The target was a DUF4158 domain-containing protein from Ktedonobacterales.

Target sequence, possibly a single domain: MKCQWEHEELIEHWILSAWDQAQVGNKTGATRLGFAVLLKFFQRKGRFPFFKNEIPGGIISFVATQVGVEPSEYLQYDWQGRTIEYHRALIRKALGFKESSQEDAAHATVAHDRSASARTSR

Starting minibinder: MSRRRRRRYLTPTDGAVAIMRPFFRRNFTPAQLAEARRAAARGEPFVVPIPDGDVIYVLEPARLREVLQ

Backbone model:
Amino acid sequence: MKCQWEHEELIEHWILSAWDQAQVGNKTGATRLGFAVLLKFFQRKGRFPFFKNEIPGGIISFVATQVGVEPSEYLQYDWQGRTIEYHRALIRKALGFKESSQEDAAHATVAHDRSASARTSR
Amino acid sequence: MSRRRRRRYLTPTDGAVAIMRPFFRRNFTPAQLAEARRAAARGEPFVVPIPDGDVIYVLEPARLREVLQ
Repeated sequence: MKCQWEHEELIEHWILSAWDQAQVGNKTGATRLGFAVLLKFFQRKGRFPFFKNEIPGGIISFVATQVGVEPSEYLQYDWQGRTIEYHRALIRKALGFKESSQEDAAHATVAHDRSASARTSR
Repeated sequence: MSRRRRRRYLTPTDGAVAIMRPFFRRNFTPAQLAEARRAAARGEPFVVPIPDGDVIYVLEPARLREVLQ
């Protein structure tokens, strides 16, 4: 019973839309699959994965089929390199996040620091 | 404590609301939602608790209200 509901959730949340496919673009092999997985994961969870193995193999295979890449290519996606950093930045931008203005960043910094130290500055 | 370390503060534009609304509905506790509603009522930016290293996500009040609908 749970397997049927899990399949329904996968289909609802892990199918790449036409927009998703456009973001994937001309990427190939491991970078194509890694990017697609990061994109869908962020859309589903509201964050990037903390570890490569956080994503179940069934999800990897489901995404891989849609982008025409062998699932084993995921093993070659470097979780600690410049490429994944670049992909995260592209995905944040594509999803509509931008750098705050200098004024807004200063205001946000004060709000963030307030919870850590609500008294003196010395 | 070093002031030299700066976090990157990101804010959503029009497109991100569609992603963030279902996320709030699924993942935030009633207490977190209440805090978000209080920030919206005060017209204050809200720091969204999304862990992303040095990246901090901030919702401006108008966007926050859209997400909370």

All structures and binding outcomes here came from computation, not measurement.

By the model's reckoning, the F23V variant was a far stronger binder than the starting design. In the binder's first helix, F23 had rested against target K45 and G46, whereas valine only grazed the stretch from F42 to G46. Binder N27 also gained a hydrogen bond to the target's K45 backbone. The ring may have been too bulky to let the helix settle there. This variant became the baseline.

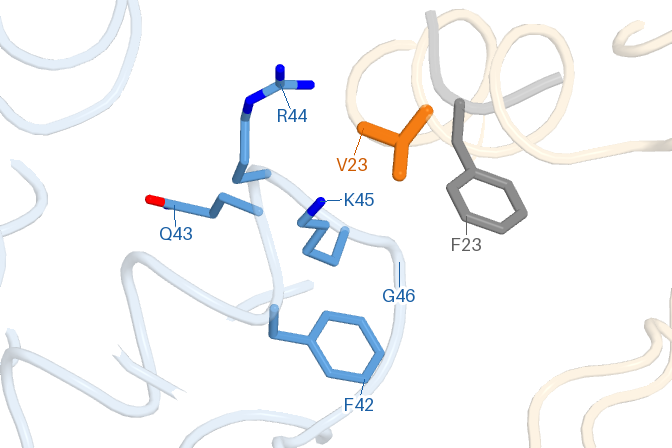
F23V beside target F42 to G46, with the old side chain in gray, the new one in orange and target residues in blue. Each close-up shows one of several predicted models, with close polar atoms joined by dashes; the description keeps to bonds found in a majority of the models.

In silico, D52W sharply lowered affinity. The aspartate, in a binder loop, had formed a salt bridge with target R92 and touched F48. Tryptophan lay against target R47 instead, the pose shifted, and binder R7 lost its bonds to target H112 and D113. Replacing a small anion with a large neutral ring probably cost both charge pairing and fit. The baseline was unchanged.

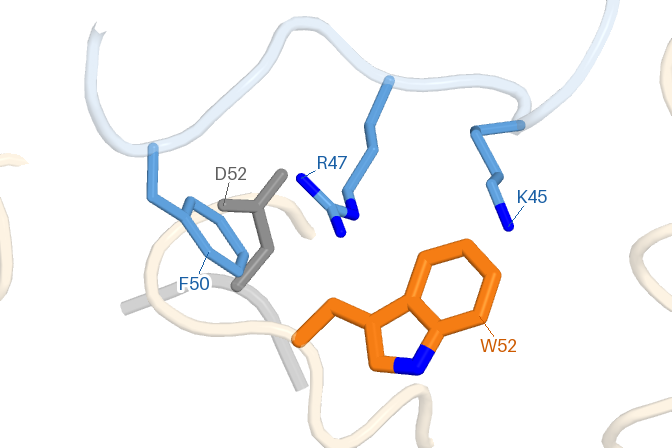
D52W near target K45, R47 and F50, with the old binder laid onto the new pose.

For the R7M variant, the predicted verdict was impaired binding. From the loop before the binder's first strand, R7 had made a hydrogen bond to target H112 and a salt bridge with D113. Methionine, long but uncharged, found no lasting contact, and the loss of those polar links plausibly explained the drop. The mutation was discarded.

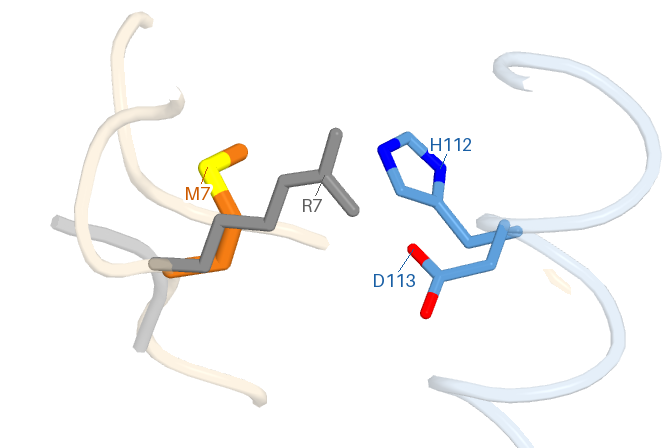
R7M with target H112 and D113.

Modelling V23L suggested essentially unchanged binding. Leucine sat against target G46, where valine had only brushed the surface, while binder R7 lost its hydrogen bond to target H112 and binder M20 left target F42. This helix position seemed to accept either aliphatic side chain more readily than phenylalanine. The baseline kept valine.

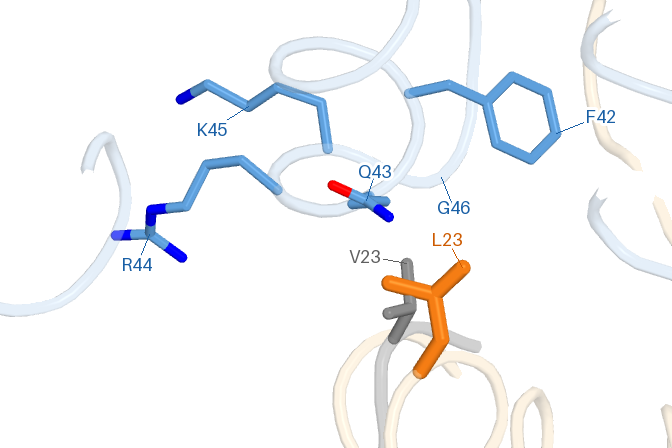
V23L alongside target F42 to G46.

The predicted effect of Y57Q was much weaker binding. On the binder's second strand, Y57 had nestled against target F42 and F97 and hydrogen-bonded to R92. Glutamine still touched F97 and bonded to the target's G46 backbone, but lost F42 and R92. The new bond was apparently a poor substitute for a ring that could cover hydrophobic surface while offering a hydroxyl. Tyrosine stayed.

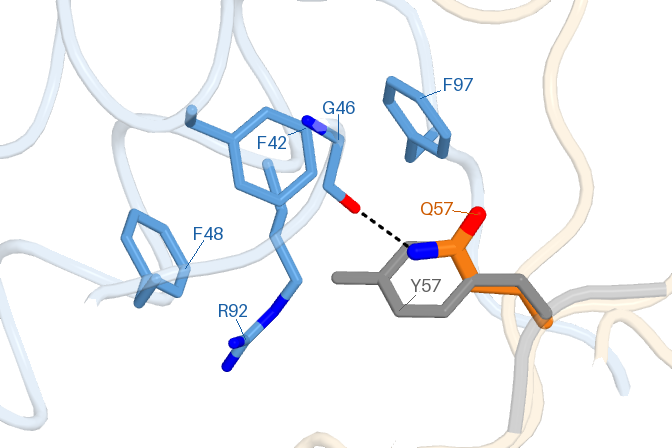
Y57Q among target F42, G46, F48, R92 and F97.

With T11F, E44F and Y57W together, predicted affinity fell steeply. In the baseline, binder T11 in the first strand had paired with the backbone of target K98, binder E44 in a loop had formed a salt bridge with target R114, and Y57 had contacted target F42, R92 and F97. The variant could not be placed reliably on the target, so its contacts were unknown. Three bulkier side chains and a lost charge might all have mattered, but none could be blamed alone. All were dropped.

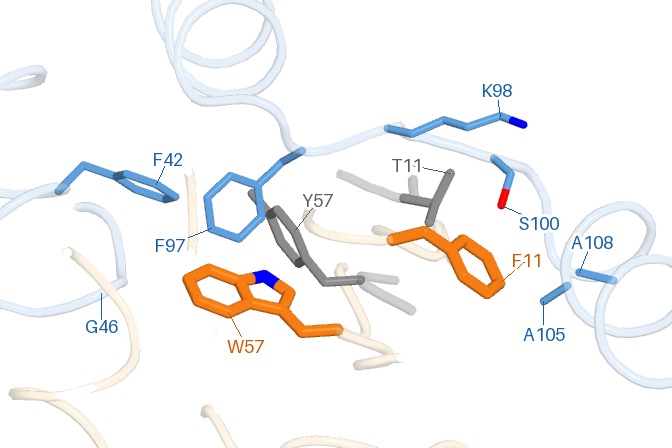
T11F and Y57W with target F42, G46, F97, K98, S100, A105 and A108.

The model rated the Y57K variant a weaker binder than the baseline. Like glutamine, lysine touched target F97 and bonded to the G46 backbone while giving up F42 and R92. Binder N27 also lost its bond to the target's K45 backbone. The repeated pattern suggested that a flexible chain could not do the work of the tyrosine ring, and the variant was set aside.

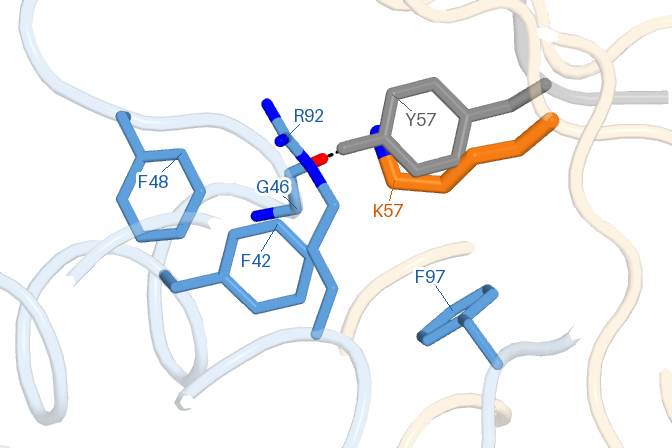
Y57K with target F42, G46, F48, R92 and F97.

In silico, T11V raised affinity. Valine preserved this strand position's backbone hydrogen bonding and side-chain contact with target K98, and added contact with S100. Swapping threonine's hydroxyl for a methyl kept the branched shape that suits a strand and may have made for better nonpolar packing. T11V joined the baseline.

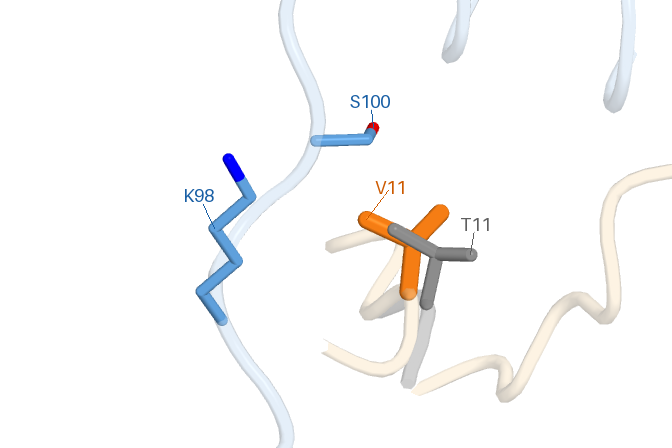
T11V beside target K98 and S100.

The computed verdict on P12I, R26Q and V47D combined was severely impaired binding. In the binder's first strand, isoleucine touched target F97 as proline had. In its first helix, Q26 replaced a like-charge approach to target R44 with a hydrogen bond, but loop residue D47 lost the contact valine had made with target H112. The pose shifted, and binder L10 and V11 no longer rested on target K98. Putting a charge at a nonpolar contact was one possible cause, though no mutation was tested alone. None was kept.

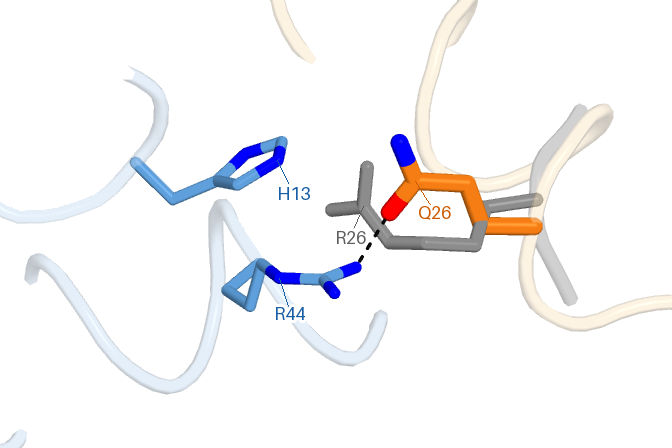
R26Q near target H13 and R44, with the old binder superimposed on the new pose.

Modelling L10Y, P12A and I19V together suggested better binding. In the binder's first strand, Y10 retained leucine's contacts with target R92, F97, K98 and E99, and A12 stayed on F97. In the helix, V19 reached target Q43 and F97 as well as L95, which isoleucine had already touched. Binder A16 gained contact with target F97 and binder V23 with target K45 and G46, although V11 lost its side-chain contacts. Smaller residues may have let the helix sit closer, but the credit could not be divided. All three entered the baseline.

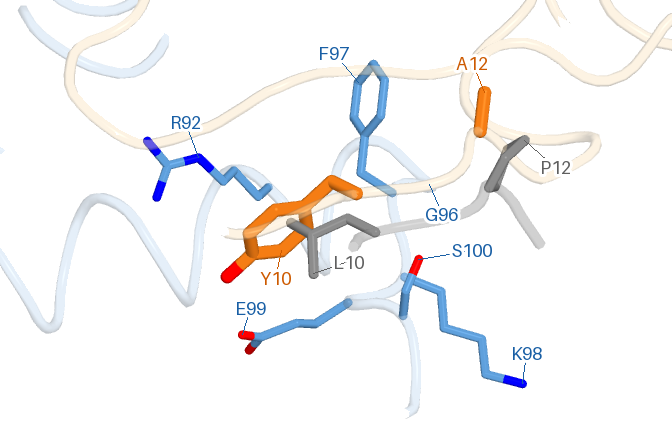
L10Y and P12A with target R92 and G96 to S100.

The expected effect of Y9H was neither stronger nor weaker binding. Histidine kept this strand position's backbone pairing with target S100, adding another hydrogen bond to S100 and a contact with A105. The main chain, common to both residues, seemed to matter more than the choice of ring. Y9 was retained.

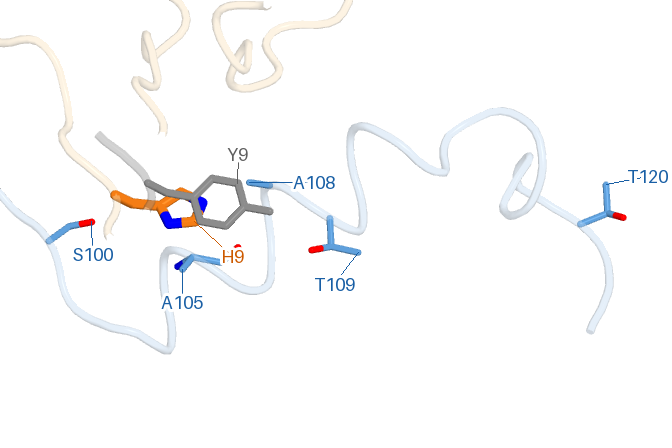
Y9H near target S100, A105, A108, T109 and T120.

With Y57V, affinity was predicted to decrease. Valine on the second strand reached only target F97, losing F42 and both the packing and the hydrogen bond with R92. Binder D52 also lost its bond to the target's F48 backbone. Hydrophobicity alone appeared insufficient, since valine, like glutamine and lysine, failed to span the site as tyrosine did. The baseline stood.

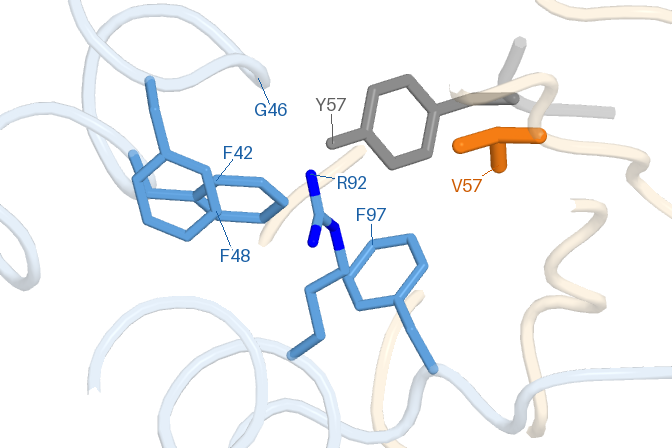
Y57V among target F42, G46, F48, R92 and F97.

By the model's reckoning, the D52T variant bound more weakly than the baseline. Threonine kept the loop against target R47 but lost the R92 salt bridge and the hydrogen bond to the F48 backbone, and binder V55 lost touch with R92. Both a small and a large neutral replacement had now fared worse, pointing to the carboxylate as the useful feature. Aspartate remained.

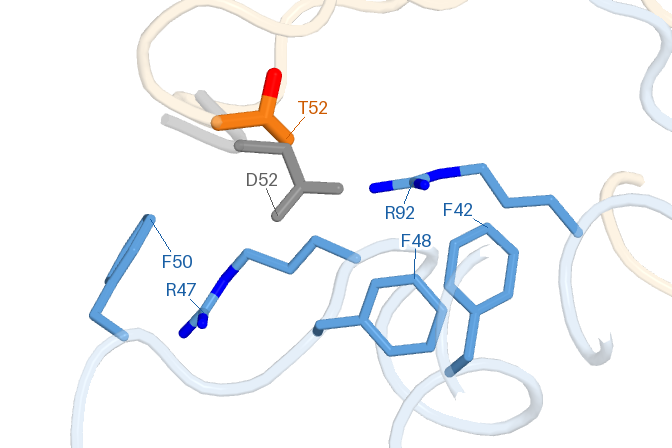
D52T with target F42, R47, F48, F50 and R92.

In silico, R8F left affinity about the same. In the binder's first strand, R8 had formed a salt bridge with target E99 while lying near the like-charged R92. Phenylalanine made no persistent contact, so an attraction and a repulsion vanished together and may have cancelled. The mutation was not adopted.

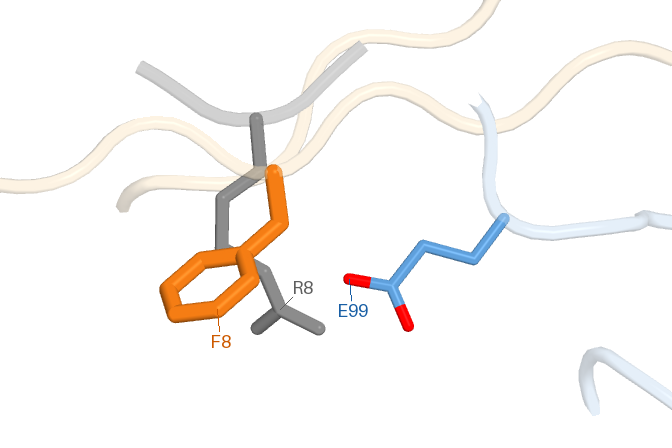
R8F beside target E99.

For I50L, the predicted verdict was an impaired binder. This binder loop residue had lain against target G46 and R47, and leucine kept only G46, although binder P51 gained contact with target F50. Because the two side chains are isomers, the position of the branch probably mattered to the fit. Isoleucine was kept.

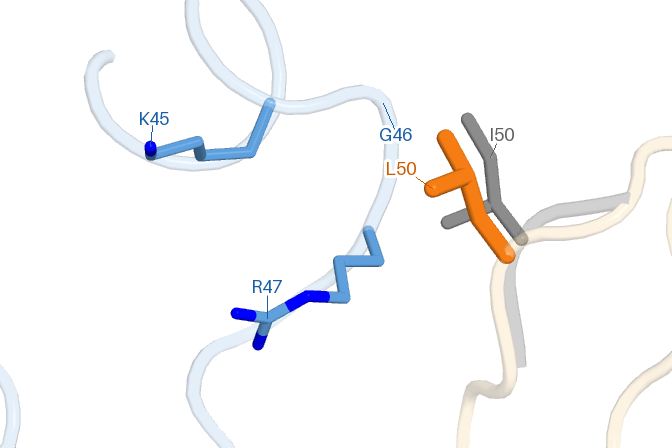
I50L near target K45, G46 and R47.

Modelling Y10F, A12V and V19K together suggested little change in binding. On the binder's strand, F10 kept all of tyrosine's target partners and V12 stayed on target F97. In the helix, K19 held on to target L95 but traded Q43 and F97 for target W19. Binder Y9 gained a hydrogen bond to target T109, while binder N27 lost one to target R44. The hydroxyl at position 10 looked dispensable, although opposing effects could have been hidden in the combination. The baseline was left as it was.

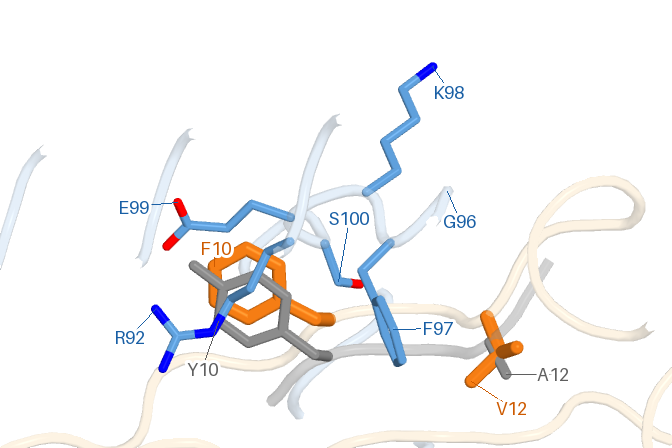
Y10F and A12V with target R92 and G96 to S100.

The best design overall carried L10Y, T11V, P12A, I19V and F23V. It had a confidently modelled interface and was predicted to bind far better than the start.

Final sequence: MSRRRRRRYYVATDGAVAVMRPVFRRNFTPAQLAEARRAAARGEPFVVPIPDGDVIYVLEPARLREVLQ

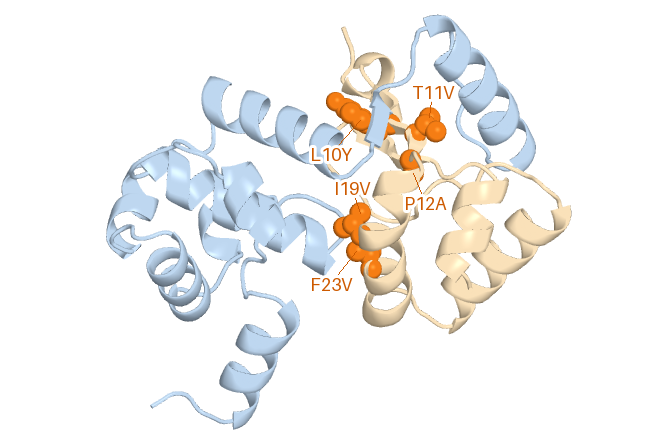
The final complex, with the target in pale blue, the binder in pale orange and side chains that differ from the start as orange spheres.

Overall, the predictions favored a binder that paired its backbone with the target's and surrounded target F97 with nonpolar side chains. Binder positions 9, 11 and 13 supplied backbone hydrogen bonds to target S100, K98 and G96. Valine was preferred to threonine at 11, position 9 accepted tyrosine or histidine, and the better designs had an aromatic ring at 10. Binder A12, A16, V19 and M20 gathered around target F97, though their individual contributions were not isolated. Facing target K45 and G46, binder position 23 did best with valine or leucine.

The clearest predicted preferences were for binder Y57, spanning target F42, F97 and R92, and binder D52, pairing its charge with R92. Isoleucine was favored over leucine at binder position 50. Arginine was favored over methionine at 7, although its contacts did not persist in the final model, while the charge at 8 was expendable. The predictions argued against phenylalanine at 23, neutral replacements at 52, small or flexible residues at 57, and adding several bulky aromatics at once.